Researcher: The target is uracil phosphoribosyltransferase from Metamycoplasmataceae, and these are the two starting sequences.
Target: MATIIKHPIINIKLDQLRNIKTNHSQFRSIMNDLAKLLIYPVLKNYETKKTPEISGTKKQYQSNIYDQPILLIPILRAGLGLLNGFSEILPEAKIGHIGLYRDENNQIKEYLYKLPEISKNAKVILLDPMLATGASLAIAIKKLNQEGFNDISVVTLIASEPGIKYIENIYPTVKIFSTALDPILNEKGYIIPGLGDAGDRLFGTK
Binder, the first baseline: DEEERKRRKEAEKQLIKLLEKMDDLFERIDEKDKGYISDEDFDQFDEISEEMKEILRENPELRDLLEIR

Predicted structure:
Amino acid sequence: MATIIKHPIINIKLDQLRNIKTNHSQFRSIMNDLAKLLIYPVLKNYETKKTPEISGTKKQYQSNIYDQPILLIPILRAGLGLLNGFSEILPEAKIGHIGLYRDENNQIKEYLYKLPEISKNAKVILLDPMLATGASLAIAIKKLNQEGFNDISVVTLIASEPGIKYIENIYPTVKIFSTALDPILNEKGYIIPGLGDAGDRLFGTK
Amino acid sequence: DEEERKRRKEAEKQLIKLLEKMDDLFERIDEKDKGYISDEDFDQFDEISEEMKEILRENPELRDLLEIR
Repeated sequence: MATIIKHPIINIKLDQLRNIKTNHSQFRSIMNDLAKLLIYPVLKNYETKKTPEISGTKKQYQSNIYDQPILLIPILRAGLGLLNGFSEILPEAKIGHIGLYRDENNQIKEYLYKLPEISKNAKVILLDPMLATGASLAIAIKKLNQEGFNDISVVTLIASEPGIKYIENIYPTVKIFSTALDPILNEKGYIIPGLGDAGDRLFGTK
Repeated sequence: DEEERKRRKEAEKQLIKLLEKMDDLFERIDEKDKGYISDEDFDQFDEISEEMKEILRENPELRDLLEIR
């Protein structure tokens, strides 16, 4: 199920990312801002638990604390740009890493797959600023399902309609959050208008 | 042949070293109670990951080493 987050400040920041004059340092800073803003809608229904009574400034009270573990997984390289914003707000979250590349047969393979020790009931948040064809995302979700993780949300900045439909067809329980829906992929699988190559813009490569 | 076997073994050694560097990078980030990746960390990650990808493209059989981890 895909949710497109609509907010005027998010729209302003997304448009700044689309601007070709935004350098890689600004790009990182704006991605960090967007990540923090997205925590609010993405975790809207996250259930906390209560402590026993603890001391407050005037009276004892019960505190809200994390219940279900949260696992943040950037899909490398570009997903790394969303990690700082999430981890700064969610310091209790654990962090995993999935690195993908295309092999000699142009098939997507991982070059890095490392998860922390964590309960399989964890809420997994996959971070990838661009959901284009969905091919990379599908491989990551498949691997996570095989490992026993079934509560998976995807956080993107820009998604294509074909990419969303592809993921929804094969993983109907996965939740997709994005700030924009761009309707078209070009012949190379790039989102139009998109951000260009988010990895290159984030890392200052070209 | 013999030179290809030597090259593959050198590539395997390099890949293992890069995996260790990647582990150290992310453990350092987590261990310092940072939860934060600096600009320098981005650059180091990019350098390591690009070398790993190049080795794997040239030596596809080495992907099995990733499974051991």
Structures and outcomes alike are computed, not measured: a model judges each predicted interface and estimates how a change shifts binding.

Researcher: The first mutant has two changes in the binder, Asp23Gln in helix 1 and Arg57Lys in helix 2. What do the old residues touch, and how does the mutant fare?

Modeller: The baseline has no trustworthy predicted placement on the target, so no contacts can be assigned to Asp23 or Arg57. The mutant is computed to be unfavorable, and the baseline stays. Gln23 and Lys57 have no reliable placement either, so the contacts offer no explanation.

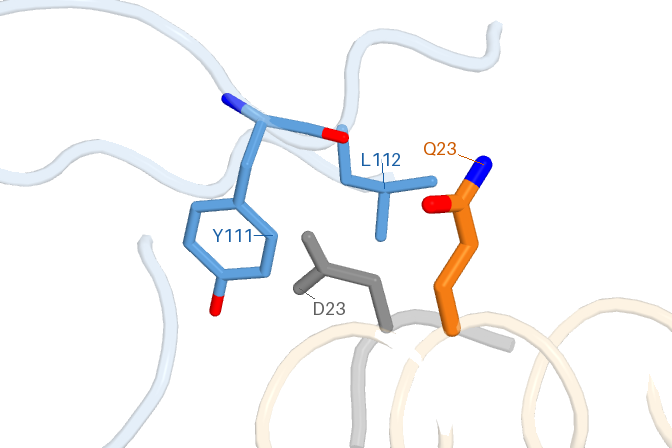
Close-up of Asp23Gln, with the old binder laid onto the new pose: old side chain gray, new one orange, and target residues Tyr111 and Leu112 blue. Each close-up shows one of several predicted models, with close polar atoms joined by dashes; the text counts only contacts that most of the models share.

Researcher: Next, from the same baseline, Phe42His and Leu56Ala, both in helix 2.

Modeller: Both old residues are large and nonpolar, but what they touch is still unknown. This mutant is inferior by the score, so it is set aside. Its pose is unclear too. Both changes remove nonpolar bulk, which may be the cost, though the two can't be separated.

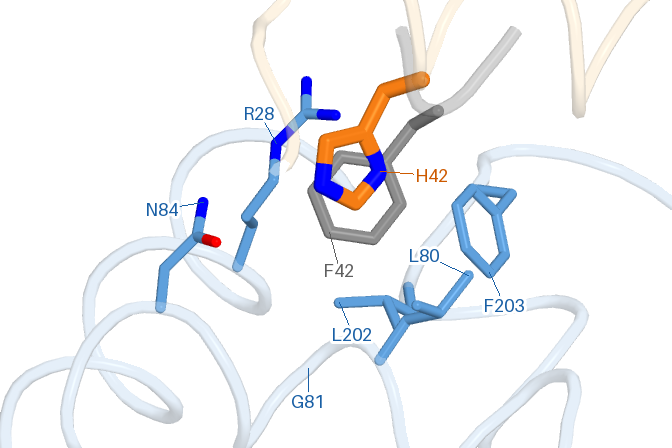
Close-up of Phe42His with target residues Arg28, Leu80, Gly81, Asn84, Leu202 and Phe203.

Researcher: What about Ile37Met, in the loop before helix 2, with Asp39Gln at the start of that helix?

Modeller: Neither Ile37 nor Asp39 has a dependable contact in the baseline. The mutant is computed to be neutral, about level with the baseline, which is kept. With no reliable pose for Met37 or Gln39, there is nothing to say about why.

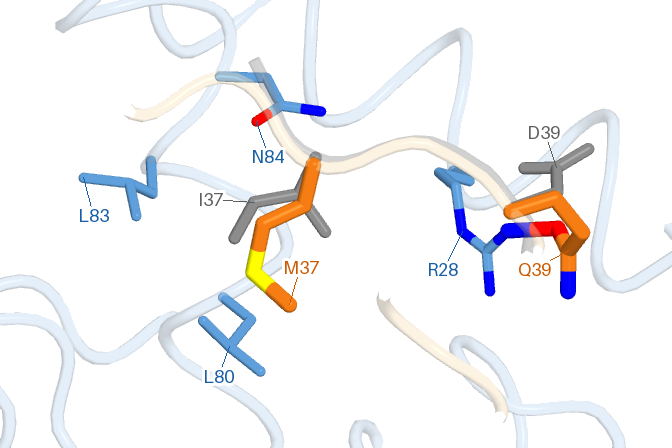
Close-up of Ile37Met and Asp39Gln with target residues Arg28, Leu80, Leu83 and Asn84.

Researcher: Then Leu19Pro in helix 1, together with Phe42Arg in helix 2.

Modeller: Again the old contacts can't be read. By the score the mutant is inferior, and the baseline is unchanged. The new residues have no settled position. Proline tends to disrupt a helix and arginine puts a charge where an aromatic ring was; either could hurt, and the result doesn't say which does.

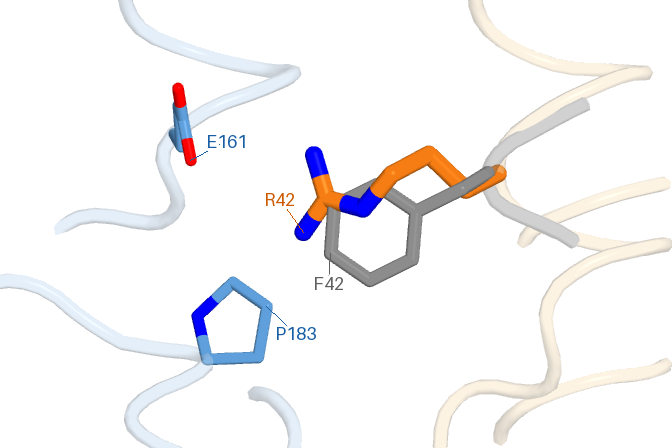
Close-up of Phe42Arg, with the old binder laid onto the new pose, and target residues Glu161 and Pro183.

Researcher: Asp43Phe in helix 2 and Glu67Gln in helix 3?

Modeller: Both old residues are acidic, with no contacts that can be trusted. The pair is computed to be unfavorable and is not carried forward. The new pose is no clearer, so the reason stays open.

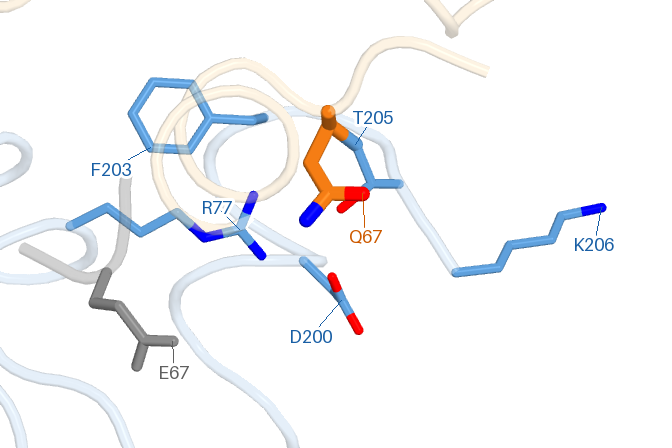
Close-up of Glu67Gln, with the old binder laid onto the new pose, and target residues Arg77, Asp200, Phe203, Thr205 and Lys206.

Researcher: Now Asp30Asn, near the end of helix 1, with Asp43Met in helix 2.

Modeller: As before, the old aspartates can't be placed against the target. This mutant is superior by the score and becomes the baseline. The side chain of Asn30 now hydrogen-bonds to the backbone of the target's Ile95, while Met43 has no lasting contact. A neutral amide can make such a bond without burying a charge, which may help, but the share owed to each change is unknown.

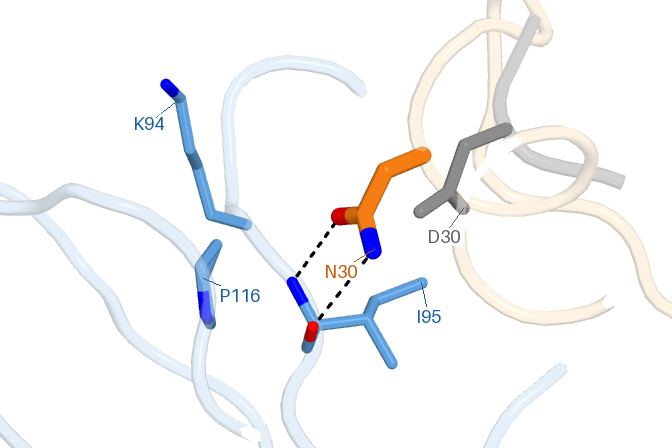
Close-up of Asp30Asn with target residues Lys94, Ile95 and Pro116.

Researcher: On that new baseline, a single change: Phe26His in helix 1.

Modeller: Phe26 lies against a broad stretch of the target: Ile95, Gly96, His97, Lys114, Leu115 and Pro116. The change is computed to be favorable, so His26 joins the baseline. The histidine keeps only Lys114, Leu115 and Pro116, and elsewhere the binder's Met43 now rests on Phe203. Less contact with a better result suggests that a smaller, more polar ring suits this mixed surface, though the contacts alone don't prove it.

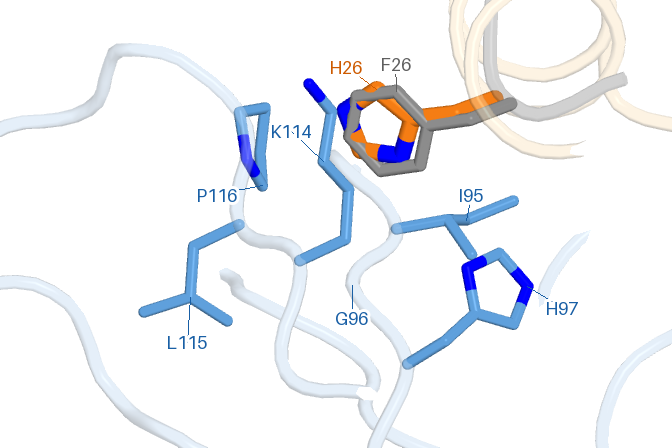
Close-up of Phe26His with target residues Ile95, Gly96, His97, Lys114, Leu115 and Pro116.

Researcher: Phe45Met, alone, in helix 2?

Modeller: Phe45 packs against the target's Leu80 and His97. Replacing it is computed to be neutral, and the baseline keeps Phe45. Met45 holds both contacts and adds Leu76. Both side chains are large and nonpolar, which probably explains why they are interchangeable here.

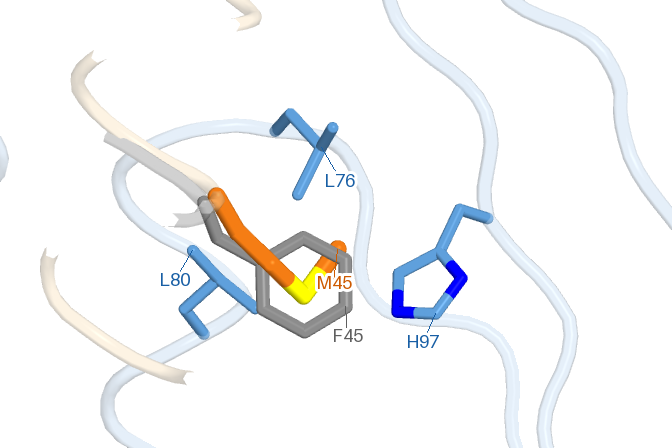
Close-up of Phe45Met with target residues Leu76, Leu80 and His97.

Researcher: Asn30Glu in helix 1, combined with Arg57Lys in helix 2.

Modeller: Asn30 packs on Ile95 and bonds to its backbone; Arg57 lies against Tyr101. The mutant is far inferior by the score, and the baseline stands. Glu30 keeps the hydrogen bond but loses the packing, and Lys57 only grazes Arg102. His26 gains contact with His97, including a hydrogen bond, but loses Pro116; Ile29 leaves Ile95, and Tyr36 leaves Glu88. The added negative charge at 30 and the lost contact with Tyr101 are both plausible costs, and they come together.

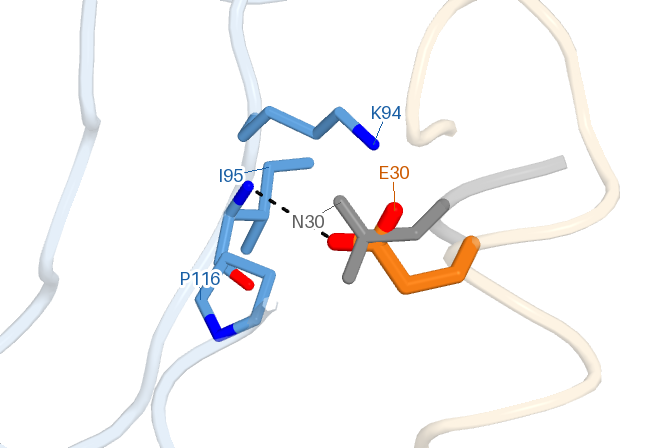
Close-up of Asn30Glu with target residues Lys94, Ile95 and Pro116.

Researcher: Ile29Thr in helix 1 and Ser49Met in helix 2?

Modeller: Ile29 packs on Ile95, and Ser49 both touches Tyr111 and hydrogen-bonds to it. Together the changes are computed to be unfavorable, so neither is kept. Thr29 reaches Ile95 and His97, and Met49 spreads over Leu76, Arg77 and Tyr111, but the bond to Tyr111 is gone. His26 gains a hydrogen bond to His97, while Tyr36 loses Glu88 and Met43 loses Phe203. More contact at the changed positions doesn't bring a better prediction, and the contacts don't settle why.

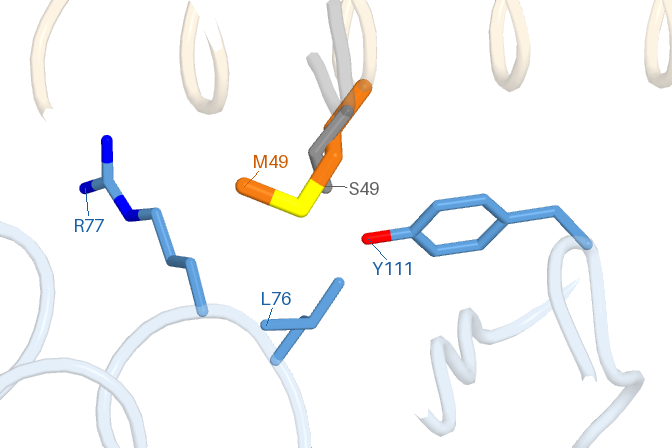
Close-up of Ser49Met with target residues Leu76, Arg77 and Tyr111.

Researcher: Three changes next: Ile29Ser in helix 1, with Asp46Val and Met52Phe in helix 2.

Modeller: Ile29 sits on Ile95 and Met52 on Tyr111. Asp46 forms a salt bridge with the target's Arg77 and also touches Phe203. The triple mutant is inferior by the score; the baseline is retained. Ser29 and Phe52 keep their partners and His26 gains a hydrogen bond to His97, but Val46 touches only Phe203. Valine has no charge to pair with Arg77, so the lost salt bridge is a likely part of the cost, though not an isolated one.

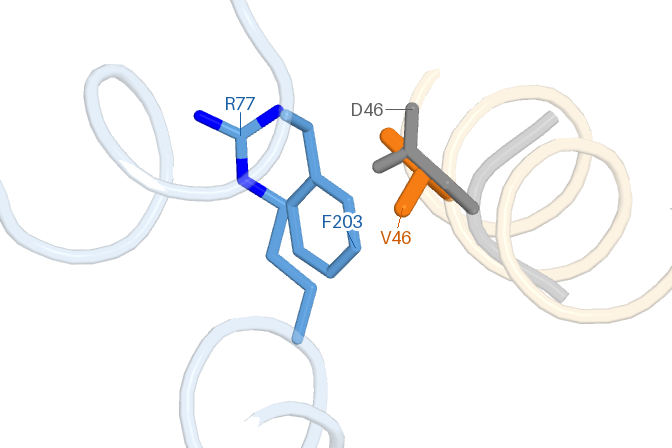
Close-up of Asp46Val with target residues Arg77 and Phe203.

Researcher: And Phe42Gln with Arg57Tyr, both in helix 2, plus Leu66Ile in helix 3?

Modeller: Phe42 is surrounded by the target's Arg28, Leu80, Gly81, Leu202 and Phe203. Arg57 packs on Tyr101 and Leu66 on Tyr111. The combination is computed to be unfavorable and goes no further. Gln42 gains hydrogen bonds to Asn84 and to the backbone of Leu80, but no longer touches Arg28, Leu202 or Phe203. Tyr57 packs on Tyr101 and Asp103, Ile66 stays on Tyr111, and Ile37 gains Ile95. Elsewhere, Gly35's bond to Ser87, Asp39's salt bridge with Arg28 and Pro60's contact with Glu104 disappear. The polar side chain probably can't replace the ring's nonpolar contact, but three changes share the result.

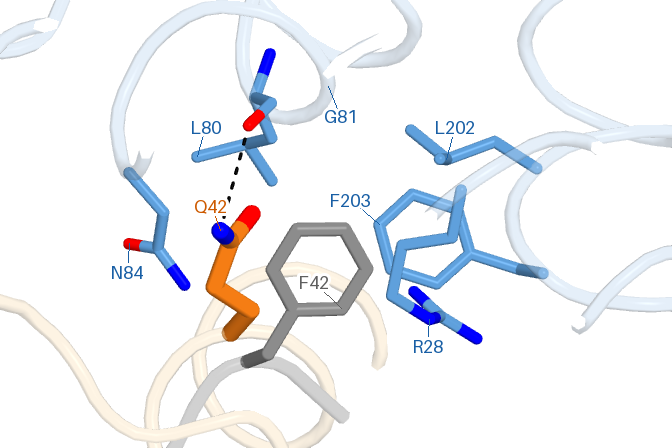
Close-up of Phe42Gln with target residues Arg28, Leu80, Gly81, Asn84, Leu202 and Phe203.

Researcher: Met52Arg by itself, in helix 2?

Modeller: Met52 packs on the target's Tyr111. This one change is computed to be far less favorable than the baseline, which remains in place. The mutant has no dependable pose, so Arg52 has no contacts to report. A likely reason is that a charged side chain replaces a nonpolar one at a packed position.

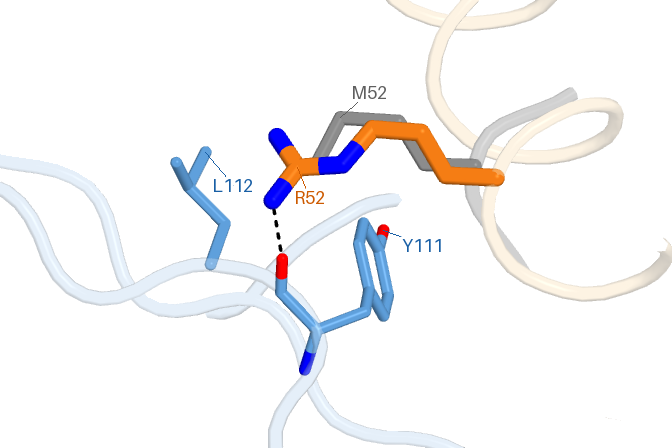
Close-up of Met52Arg with target residues Tyr111 and Leu112.

Researcher: Gly35Ala in the loop, with Phe45Leu and Met52Leu in helix 2.

Modeller: The backbone of Gly35 hydrogen-bonds to the target's Ser87, Phe45 packs on Leu80 and His97, and Met52 on Tyr111. The mutant comes out level with the baseline by the score and doesn't replace it. Leu45 and Leu52 keep all their partners. Ala35 loses the bond and only brushes Ser87 and Pro91, while Met22 gains His97. Leucine is nonpolar like the residues it replaces, which fits the small effect, though gains and losses could also be cancelling.

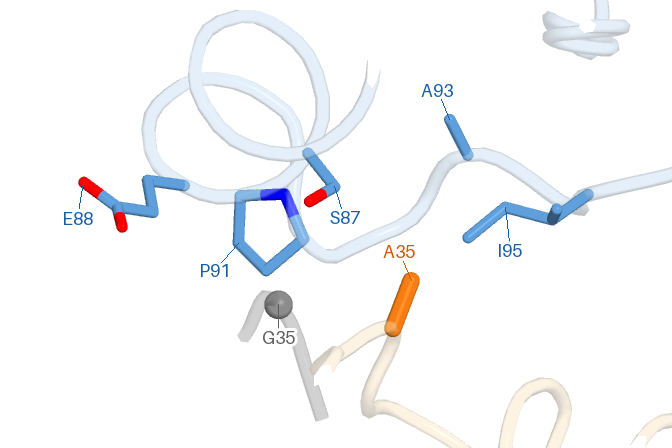
Close-up of Gly35Ala with target residues Ser87, Glu88, Pro91, Ala93 and Ile95.

Researcher: Tyr36Val and Ile37Gln in the loop, with Lys53Pro in helix 2?

Modeller: Tyr36 packs on Asn84 and Glu88. Ile37 packs on Leu83, and its backbone bonds to Asn84. Lys53 lies against Tyr101 and Tyr111. The mutant is far superior by the score and is the new baseline. Gln37 keeps the old contacts, and its side chain adds hydrogen bonds to Asn84 and to the backbone of Leu80. Val36 touches its neighbors only lightly, and Pro53 stays on both tyrosines. Met22 gains His97, Ser49 moves from Tyr111 to Arg77, and Arg57 adds Asp103; Phe42 loses Gly81 and Met43 loses Phe203. Glutamine's polar group is the clearest visible gain, but no mutant tests it alone, and proline inside a helix would ordinarily be a risk.

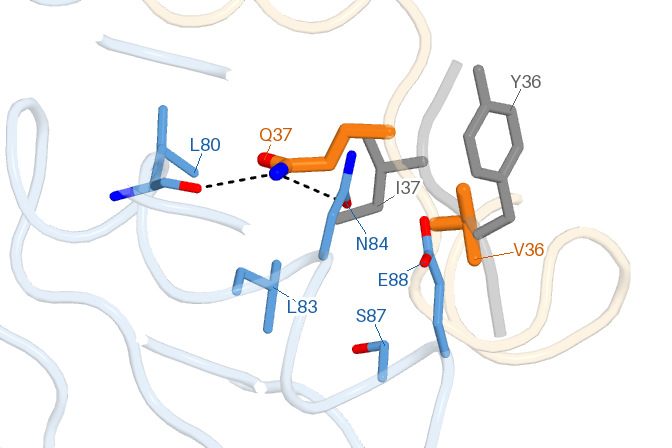
Close-up of Tyr36Val and Ile37Gln with target residues Leu80, Leu83, Asn84, Ser87 and Glu88.

Researcher: From there, Ser49Tyr and Arg57His, both in helix 2.

Modeller: Ser49 now packs on Arg77. Arg57 packs on Tyr101 and Asp103, and its side chain bonds to the backbone of Arg102. The pair is computed to be unfavorable, leaving the baseline as it was. Tyr49 stays on Arg77 and Ile48 gains Tyr111, but His57 touches only Asp103 and Glu104. Histidine is shorter than arginine, which may be why Tyr101 and the hydrogen bond are lost; the part played by Tyr49 is unclear.

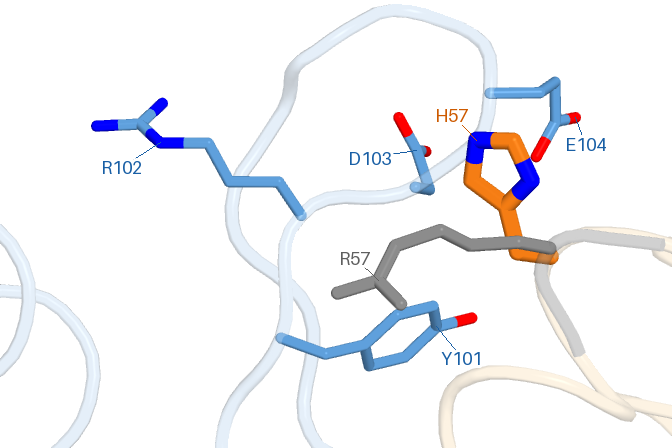
Close-up of Arg57His with target residues Tyr101, Arg102, Asp103 and Glu104.

Researcher: Ser49Ala alone?

Modeller: Ser49 has only its packing on Arg77 to lose. The change is computed to be neutral, and the baseline keeps serine. Ala49 makes the same contact, so the hydroxyl seems to contribute little in this pose.

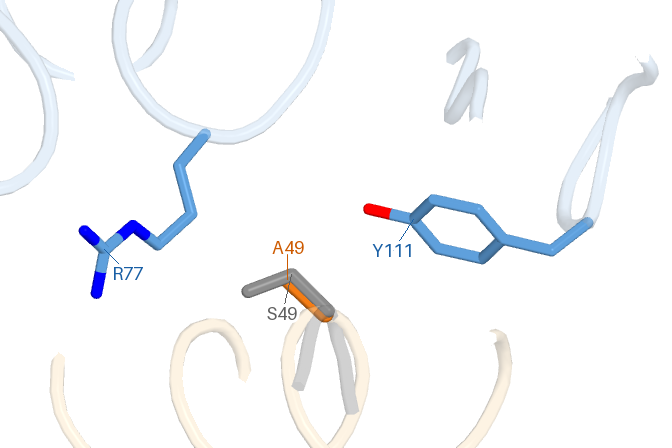
Close-up of Ser49Ala, as a single change, with target residues Arg77 and Tyr111.

Researcher: The same Ser49Ala, now with Glu27Lys and Ile29Leu in helix 1?

Modeller: Glu27 has no lasting contact, Ile29 packs on Ile95, and Ser49 on Arg77. This mutant is superior by the score and replaces the baseline. Lys27 still has no stable partner, Leu29 lightly touches Ile95 and His97, and Ala49 stays on Arg77. Val36 now packs firmly on Asn84 and Glu88, while Phe45 loses Leu76. Since Ser49Ala alone is neutral, the gain more likely involves one or both helix 1 changes, but their contacts don't show how.

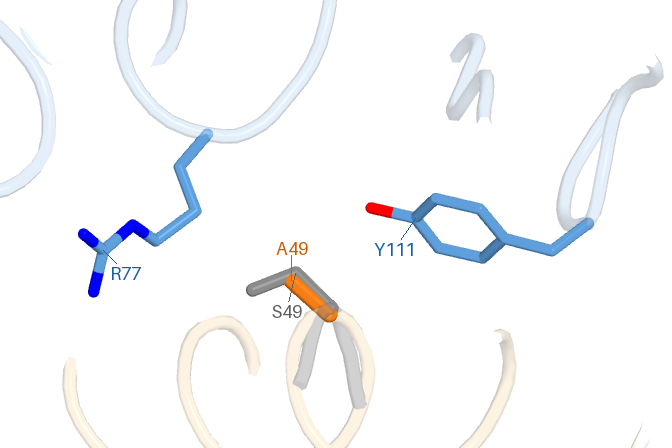
Close-up of Ser49Ala, combined with Glu27Lys and Ile29Leu, with target residues Arg77 and Tyr111.

Researcher: Which design is best overall?

Modeller: That last mutant. It is far superior to the starting design by the score, and its predicted interface is well defined, though whether it really binds is unknown.
Best design: DEEERKRRKEAEKQLIKLLEKMDDLHKRLNEKDKGVQSDEDFMQFDEIAEEMPEILRENPELRDLLEIR

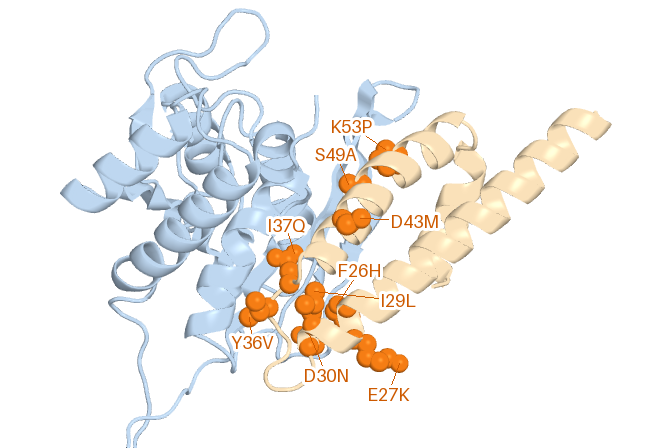
The whole complex of the best design, target pale blue and binder pale orange, with side chains that differ from the start as orange spheres.

Researcher: So what does this target want from a binder?

Modeller: The predictions favor a nonpolar center in helix 2. Keep Phe42 against Arg28, Leu80 and Phe203: histidine, arginine and glutamine all appear in inferior mutants, each with other changes. Position 45 needs a large nonpolar side chain over Leu80 and His97, and methionine serves as well as phenylalanine. Position 52 should be nonpolar against Tyr111. Arginine there is the clearest thing to avoid, because it was tested alone.

Researcher: And around that center?

Modeller: Polar groups are favored where they have a definite partner: Asn30 with the backbone of Ile95, Gln37 with Asn84 and Leu80, Asp46 with Arg77. Arg57 suits Tyr101, Asp103 and the backbone of Arg102; lysine, tyrosine and histidine there all come in inferior mutants, though never alone. At 26, histidine is predicted to beat phenylalanine. At 49, small is enough: alanine equals serine, while methionine and tyrosine appear only in inferior combinations. At 29, leucine appears in a superior mutant, and threonine and serine in inferior ones, so a nonpolar residue is the safer choice, not a proven one. Above all, more contact is not always better: what the predictions reward is chemistry that matches the surface it meets.